Student: The target is a PqqD family protein from unclassified Domibacillus, and the binder is a nanobody; each chain is numbered sequentially.

Target sequence: MTTYVRKSEADAVELDGEWIILNMEQYTVTTINEVGGFCWELLRDKQTPESIAQAVMKEYDTQGRAVEADIEEFLAHLSRCELVDYERE

Starting binder, the first baseline: QVQLVESGGGLVQAGGSLRLSCAASGIIVSNATMAWYRQDPGKQRALVARILIKGKTNYDDSVKGRFTISRDNAKNTVHLQMNSLKPEDTAVYYCNAEEMFRSPGYWGQGTQVTVSS

A model of the two together, with the target as the first chain:
């Protein structure tokens, strides 16, 4: 089980449904969409892919689709961009 | 496979109206952020209108009040109603769909809109 939390040096602004995340140490800019921004807000606290998936399915009509694989890919993307810390247990 | 097929473009006189349609297959329009972009010759595509999964809409300032984006979930189609058209609205218009975590998503082939003075 892997937990994720956003890095303290990453901060974001939301503009009309798009989110722009600035990493203040790397001086990089990453954009994510509406649902990514919802997940980014959850990452203020430690989360698992499962806990994020449950929150996404509660907030959005996924029409019964399991979204955990999409969230794992999204978290992997954030990790490659040095926007989250993670810890395996 | 995801396909987005635009229609409804054409030639119209200034002050006229057109209704663009984007028929989607392989994706459900109510589960995606849908948008219309336009591209002038030699320029990058620019956002015209967006409708978020939750239904909130955003418009470029130059079209606000004249253009309306909407979804028809029963037909799995997104529309752009374009009123009070101006010659500067002449462009190729593209439909874009972004599933929850996929950016830049999927694009249609584009439809030409030409507004004559």

Nothing here was measured in a lab: the structures are computed, and each effect is called from a structure prediction model's score for the interface.

The first round combines p.Asn31Ser in CDR1, p.Arg50Gln in CDR2 and p.Phe101Tyr in CDR3 of the binder. What happens?

Tutor: The trio ranks worse, so the baseline stays. Before the change, the binder's Arg50 forms a salt bridge with target Glu18, and Phe101 lies against Val35, Cys39, Asp70, Ile71 and Phe74 on the target's helices. Asn31 only brushes the loop at Asp61 to Gln63. Afterwards none of the three new side chains has a placement the model trusts. Losing Arg50's positive charge is a likely contributor, since glutamine is neutral, but the round can't separate the three.

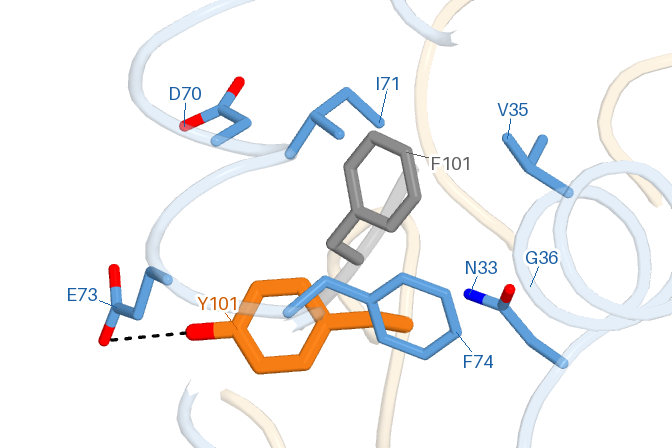
Close-up of p.Phe101Tyr, with the old side chain gray, the new one orange and target residues including Val35, Asp70, Ile71 and Phe74 blue. Each close-up shows one of several predicted models, with close polar atoms joined by dashes; only those that persist from model to model count as bonds in the text.

Student: Next come three CDR2 changes: p.Leu52Asn, p.Ile53Pro and p.Asn58Leu. How do they fare?

Tutor: Together they are predicted to weaken binding, and the baseline is kept. Leu52 had rested on target Gly17 and Glu34, and Asn58 on Asp16. Ile53 had touched Tyr60 while its backbone hydrogen-bonded to Glu34. The new residues have no reliable positions. Proline restricts the backbone, so that last bond may have suffered, though this is only an inference.

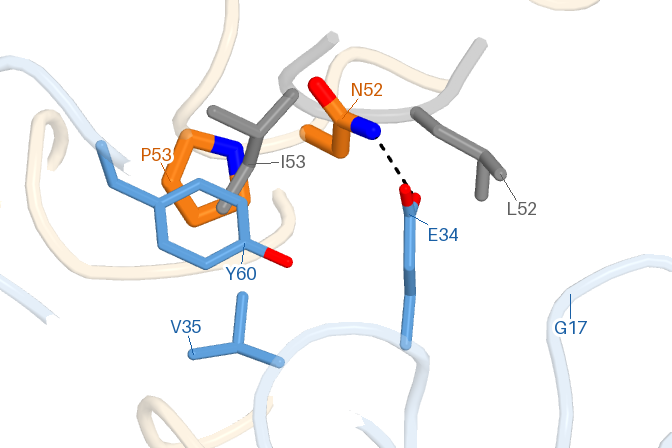
Close-up of p.Ile53Pro and p.Leu52Asn with target residues Gly17, Glu34, Val35 and Tyr60.

Student: And p.Arg50Met with p.Ile53Arg, both in CDR2, plus p.Phe101Leu in CDR3?

Tutor: This set also ranks worse and is dropped. It disturbs the salt bridge to target Glu18, the Ile53 contacts with Glu34 and Tyr60, and the oily side chain among the helices, and the model can't place the replacements with confidence. Methionine carries no charge to offer Glu18, which may be part of the problem. Which change matters most remains open.

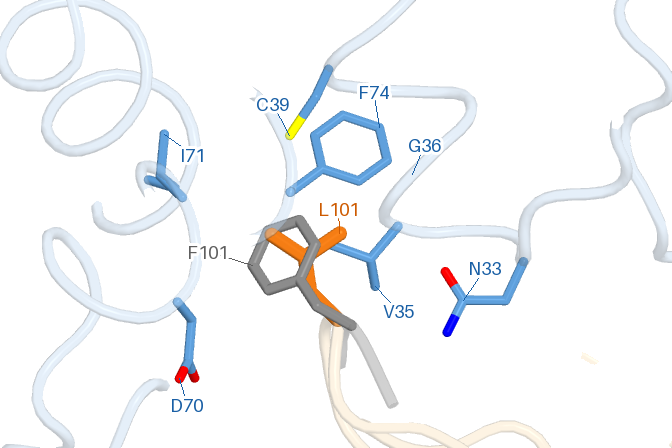
Close-up of p.Phe101Leu with target residues Val35, Cys39, Asp70, Ile71 and Phe74.

Student: Now a single change in CDR1, p.Ser30Arg. Does it matter?

Tutor: It leaves predicted binding about the same, so it isn't carried forward. Ser30 had made only slight contact with target Gln63, whereas Arg30 forms a salt bridge with Asp61. The opposite charges suit each other, yet the ranking doesn't move, and the contacts don't say why.

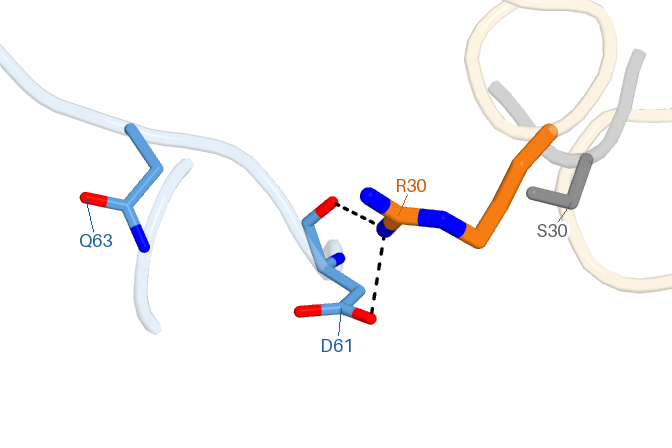
Close-up of p.Ser30Arg with target residues Asp61 and Gln63.

Student: Another single change, this time in CDR3: p.Phe101Glu. What does the prediction say?

Tutor: It ranks worse, and Phe101 stays. The phenylalanine sits against target Val35, Cys39, Asp70, Ile71 and Phe74; the glutamate has no trustworthy placement. A negative charge is probably a poor match for these mostly oily neighbors, with acidic Asp70 beside them. Because nothing else changed, the loss belongs to this substitution.

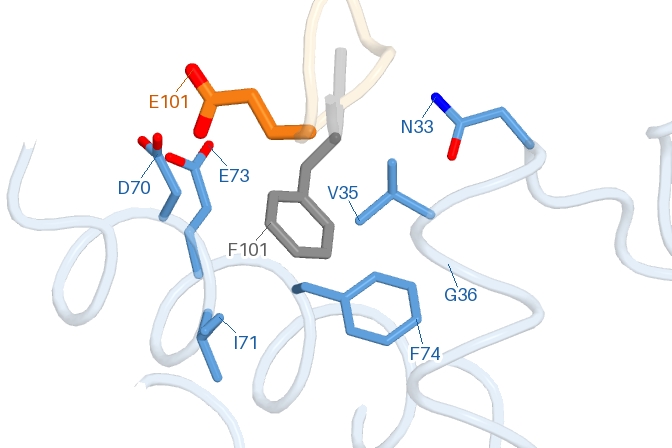
Close-up of p.Phe101Glu, the variant laid onto the earlier design's pose, with target residues including Val35, Asp70, Ile71 and Phe74.

Student: What about p.Asn31Gln alone, in CDR1?

Tutor: It is predicted to strengthen binding and becomes the new baseline. Asn31 had touched Asp61, Thr62 and Gln63 only lightly. Gln31's side chain hydrogen-bonds to the target backbone at Asp61 and Gln63, and rests on Asp61 and Arg65. Glutamine keeps the amide but is longer, which probably helps it reach. Elsewhere, the binder's Met100 gains contact with Arg65, while Arg102 loses its salt bridge with Asp70.

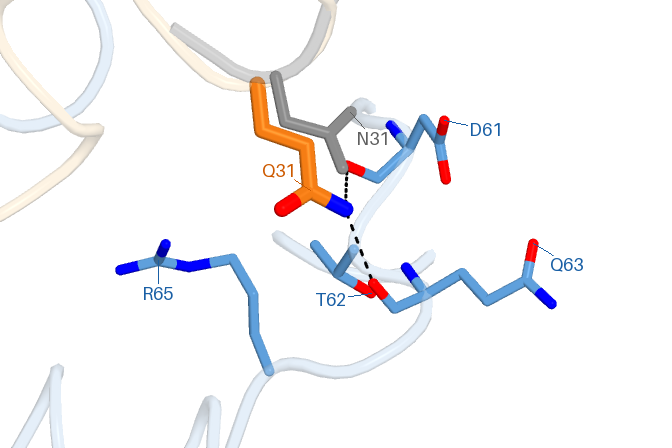
Close-up of p.Asn31Gln with target residues Asp61, Thr62, Gln63 and Arg65.

Student: From that baseline, p.Gln31His in CDR1 joins p.Leu52Arg and p.Asn58Asp in CDR2. Better or worse?

Tutor: Far worse, so Gln31 and the rest of the baseline remain. The round replaces Gln31 with its two backbone hydrogen bonds, Leu52 resting on target Glu34, and Asn58 near Asp16. None of the new side chains is placed confidently. Asp58 would bring a negative charge toward the target's own Asp16, a plausible source of repulsion, but the damage can't be assigned to one change.

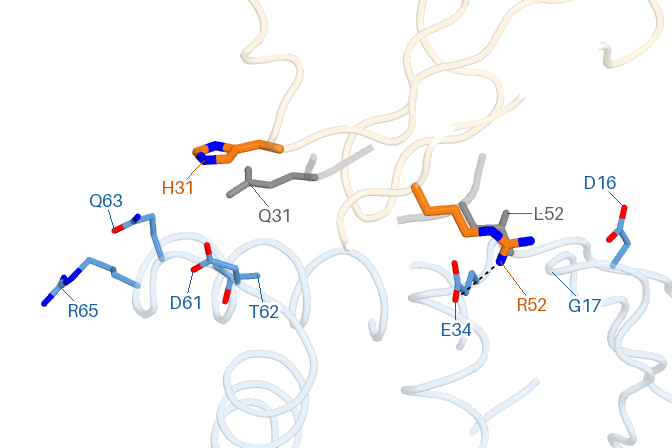
Close-up of p.Gln31His and p.Leu52Arg with target residues including Asp16, Glu34, Asp61 and Gln63.

Student: Next, p.Ile53Gly and p.Lys54Ala in CDR2, with p.Phe101Leu in CDR3?

Tutor: Predicted binding weakens, and the baseline holds. Lys54 had been busy: a salt bridge with target Glu59, a side-chain hydrogen bond to that residue's backbone, a hydrogen bond from its own backbone to Glu34, and contact with Tyr60. Alanine is short and uncharged, so it can't replace the salt bridge, a likely part of the loss. Ile53 and Phe101 also changed, and no new side chain has a dependable position.

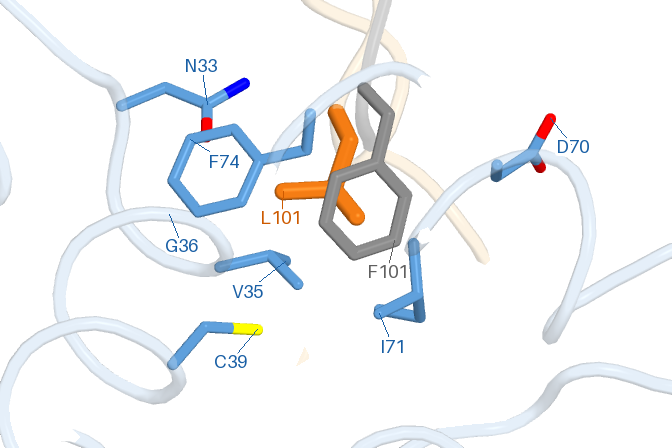
Close-up of p.Phe101Leu with target residues Val35, Cys39, Asp70, Ile71 and Phe74.

Student: Then p.Gln31Leu in CDR1, p.Lys54His in CDR2 and p.Arg102Ile in CDR3?

Tutor: That combination ranks worse and goes no further. Leucine's side chain can't hydrogen-bond, so it can't stand in for Gln31 at the backbone of target Asp61 and Gln63; that may explain some of the loss. Lys54's links to Glu59 are at stake too. Replacing Arg102 removes a positive charge lying close to the target's Arg65, but any relief there doesn't rescue the set.

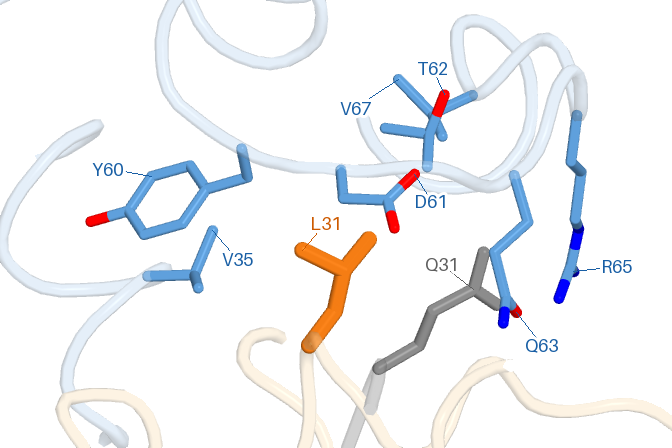
Close-up of p.Gln31Leu with target residues including Asp61, Thr62, Gln63 and Arg65.

Student: How about p.Thr33Met in CDR1, with p.Arg50Leu and p.Ile53Thr in CDR2?

Tutor: They are predicted to weaken binding badly, and the baseline is unchanged. Thr33 had only light contact with target Glu34, but Arg50 held its salt bridge with Glu18, and Ile53 paired through its backbone with Glu34 while touching Tyr60. Leucine can't form a salt bridge, so losing that charge probably hurts. The round doesn't isolate it.

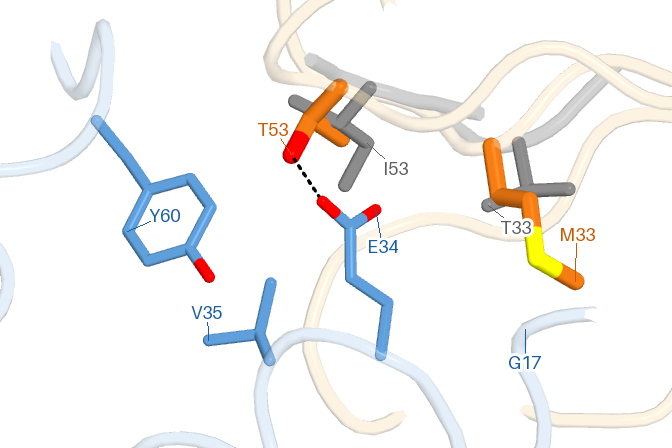
Close-up of p.Ile53Thr and p.Thr33Met with target residues Gly17, Glu34, Val35 and Tyr60.

Student: Now p.Ile28Thr in CDR1, with p.Met100Tyr and p.Phe101Asn in CDR3?

Tutor: This ranks far worse, and all three original residues stay. Ile28 had barely met target Gln63. Met100 had its backbone hydrogen-bonded to Asn33 and its side chain against Val35, Tyr60, Thr62 and Arg65. Phe101 had its usual place among the helices. Polar asparagine is probably a poor substitute there, but Met100 changed as well, so the blame is shared.

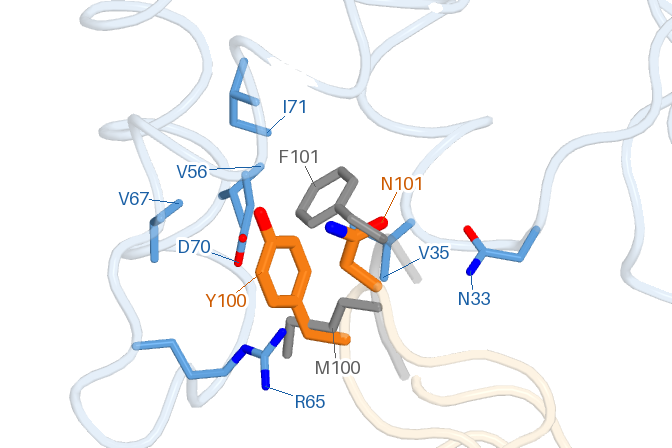
Close-up of p.Met100Tyr and p.Phe101Asn with target residues including Asn33, Val35, Arg65, Asp70 and Ile71.

Student: What if p.Phe101Leu is tried by itself?

Tutor: Predicted binding is essentially unchanged, so phenylalanine stays in the baseline. Leu101 touches the same target residues: Val35, Cys39, Asp70, Ile71 and Phe74. An oily side chain seems to suffice here without an aromatic ring. That also suggests the partners of p.Phe101Leu did the harm in the two earlier rounds that included it.

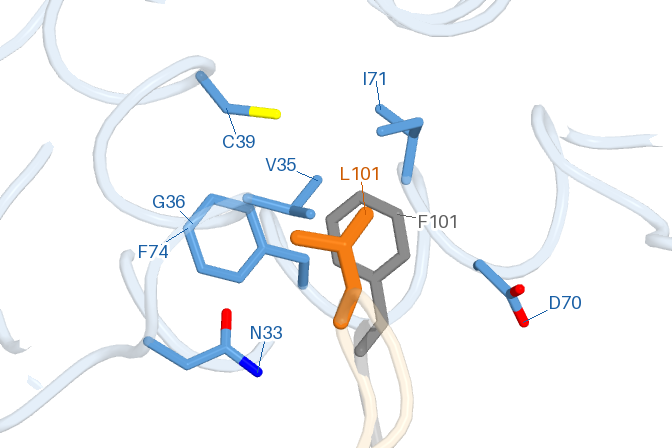
Close-up of p.Phe101Leu with target residues Val35, Cys39, Asp70, Ile71 and Phe74, drawn for the single change.

Student: And p.Lys54His and p.Asn58Glu in CDR2, with p.Met100Phe in CDR3?

Tutor: Far worse again, so nothing is adopted. At risk are Lys54's salt bridge with target Glu59, Asn58's light touch on Asp16, and Met100's contacts with Val35, Tyr60, Thr62 and Arg65. Histidine is usually mostly neutral, so it is likely a weaker partner for Glu59 than lysine. The three effects can't be untangled, and the new side chains lack clear positions.

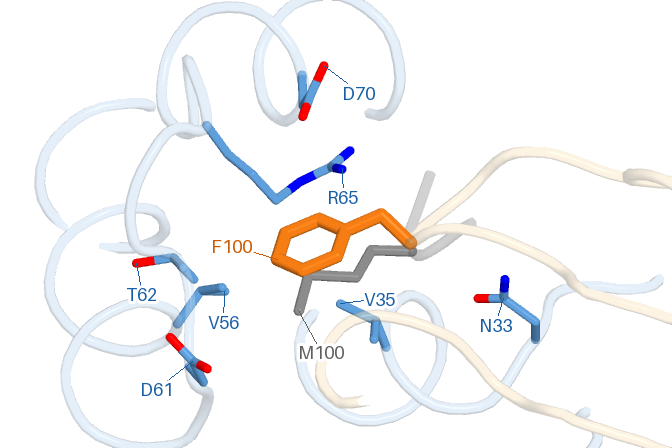
Close-up of p.Met100Phe with target residues including Asn33, Val35, Thr62 and Arg65.

Student: Back to CDR1, with p.Gln31Tyr as the only change?

Tutor: It ranks worse, so Gln31 is retained. Glutamine had hydrogen-bonded to the backbone of target Asp61 and Gln63 and rested on Asp61 and Arg65. Tyrosine is bulkier and has no amide, so it probably can't reproduce that pairing; the model finds no firm placement for it. Here the loss does trace to position 31.

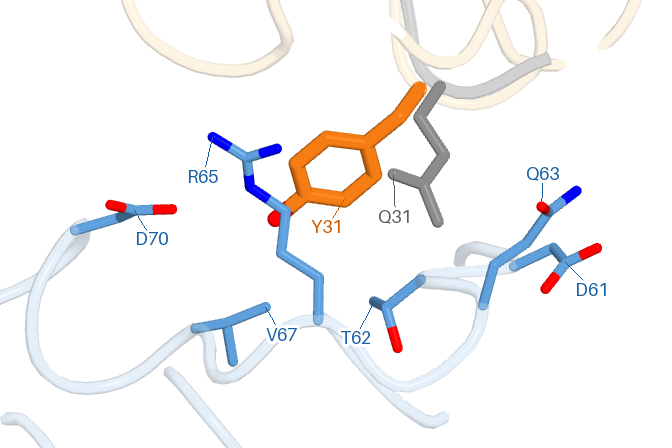
Close-up of p.Gln31Tyr with target residues including Asp61, Thr62, Gln63 and Arg65.

Student: Then p.Gln31Asn in CDR1, p.Lys54Ile in CDR2 and p.Met100Phe in CDR3?

Tutor: Together they are predicted to weaken binding, and the baseline stands. The first simply restores the starting residue, giving up glutamine's extra length. Isoleucine has no charge for target Glu59, a likely cost, while Met100's contacts around Val35 and Arg65 are disturbed too. No single change can be held responsible.

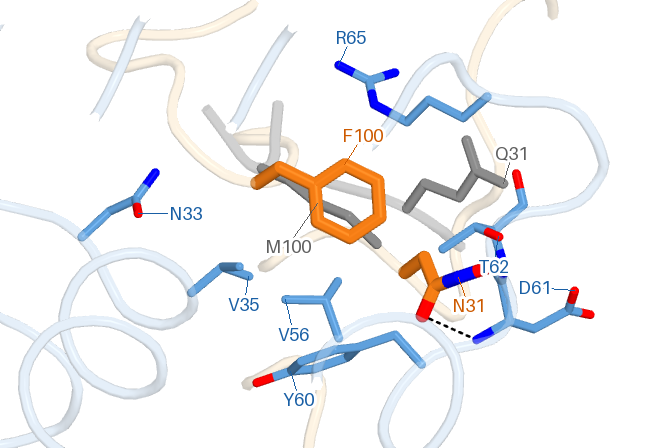
Close-up of p.Met100Phe and p.Gln31Asn with target residues including Asn33, Val35, Asp61, Thr62 and Arg65.

Student: Next, p.Ile53Leu and p.Asn58Phe in CDR2, with p.Ser103Val in CDR3?

Tutor: This ranks far better, and all three join the baseline. Leu53 keeps its backbone hydrogen bond to target Glu34 and touches Glu34 and Val35 as well as Tyr60. Phe58 lies against Asp16 and Gly17, and Val103 meets Asn33, where Ser103 had no steady contact. Arg50 also reaches Gly17, Glu98 hydrogen-bonds to Asn33, and Glu99 rests on Arg65. Some contacts disappear: Lys54's backbone bond to Glu34, and Met100's touches on Tyr60 and Thr62. Greater oily contact probably helps, but credit belongs to the set.

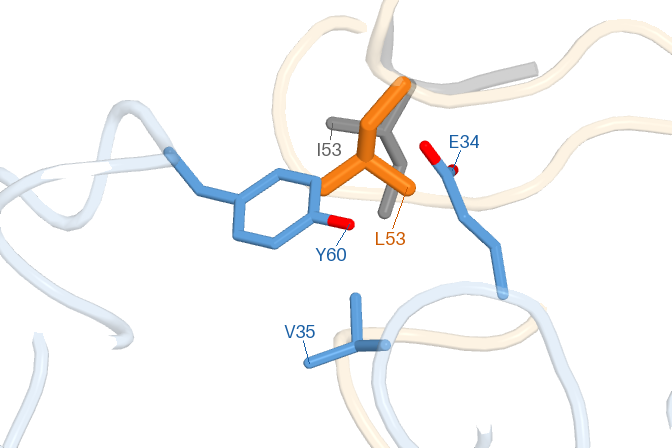
Close-up of p.Ile53Leu with target residues Glu34, Val35 and Tyr60.

Student: On this new baseline, p.Ser30Arg in CDR1 is paired with p.Phe101Leu and p.Pro104Val in CDR3. Any effect?

Tutor: Practically none, so the set isn't kept. Arg30 again forms a salt bridge with target Asp61. Leu101 still touches Val35, Cys39, Ile71 and Phe74 but gives up Gly36 and Asp70, and position 104 has no steady target contact before or after. Val103 moves from Asn33 to His77, and Glu98 loses its bond to Asn33. Gains and losses may simply offset each other.

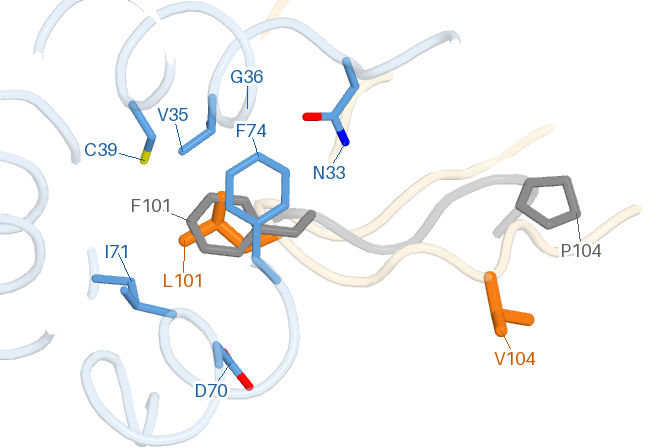
Close-up of p.Phe101Leu and p.Pro104Val with target residues including Val35, Cys39, Asp70, Ile71 and Phe74.

Student: And p.Ser30Arg with p.Ala32Ser, both in CDR1, plus p.Phe101Leu in CDR3?

Tutor: The trio is predicted to strengthen binding, and it enters the baseline. Arg30 makes its salt bridge with target Asp61, and Leu101 keeps Val35, Cys39, Asp70, Ile71 and Phe74, losing only Gly36. Gln31 no longer rests on Asp61. Ser32 has no steady target contact, just like Ala32, so the contacts don't explain the improvement, and no one change earns the credit.

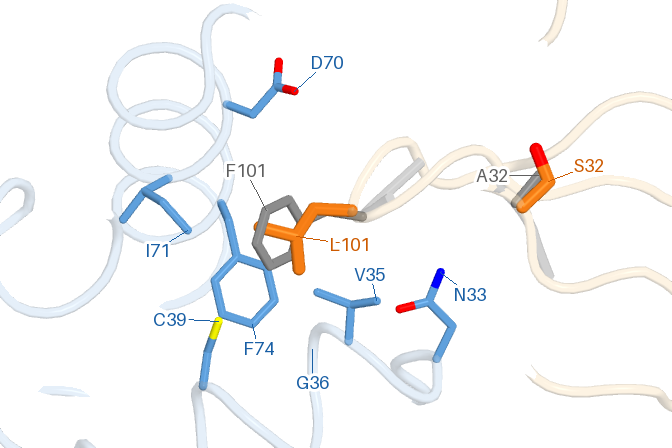
Close-up of p.Phe101Leu and p.Ala32Ser with target residues including Val35, Cys39, Asp70, Ile71 and Phe74.

Student: Which design is best overall?

Tutor: That one, with no rounds left to challenge it. It ranks far better than the start and carries p.Ser30Arg, p.Asn31Gln, p.Ala32Ser, p.Ile53Leu, p.Asn58Phe, p.Phe101Leu and p.Ser103Val.

Final binder: QVQLVESGGGLVQAGGSLRLSCAASGIIVRQSTMAWYRQDPGKQRALVARILLKGKTFYDDSVKGRFTISRDNAKNTVHLQMNSLKPEDTAVYYCNAEEMLRVPGYWGQGTQVTVSS

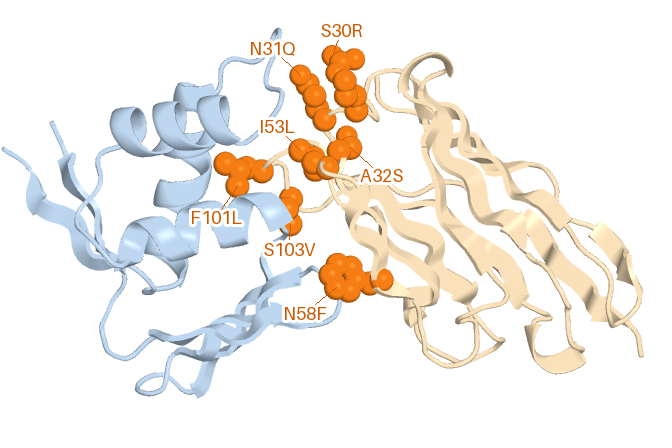
The whole final complex, with the target pale blue, the binder pale orange and the side chains that differ from the start as orange spheres.

Student: What does this target want from a binder?

Tutor: The predictions favor an oily residue at binder position 101, against target Val35, Cys39, Ile71 and Phe74. Leucine and phenylalanine both serve; glutamate alone ranks worse, and tyrosine and asparagine appear only in losing sets. At position 31 they favor glutamine, which pairs with the backbone of Asp61 and Gln63. Tyrosine fails there by itself, while histidine, leucine and asparagine fail in company.

Positive charge looks worth keeping at Arg50, facing Glu18, and Lys54, facing Glu59. Every neutral or weakly charged replacement sits in a losing set, though none was tested alone. Arg30 can pair with Asp61, but that salt bridge alone doesn't improve the ranking.

Leu53 and Phe58 suit the surface around Glu34, Val35, Tyr60, Asp16 and Gly17, and Val103 suits Asn33, with the caveat that they arrived together. Oiliness isn't a guarantee: leucine at 58 was in a losing set. Leu52 and Met100 are best left alone, since their replacements appear only in losing sets. The main things to avoid are a negative charge at 101 and, more tentatively, acids at 58 near Asp16 or loss of the positive charges at 50 and 54.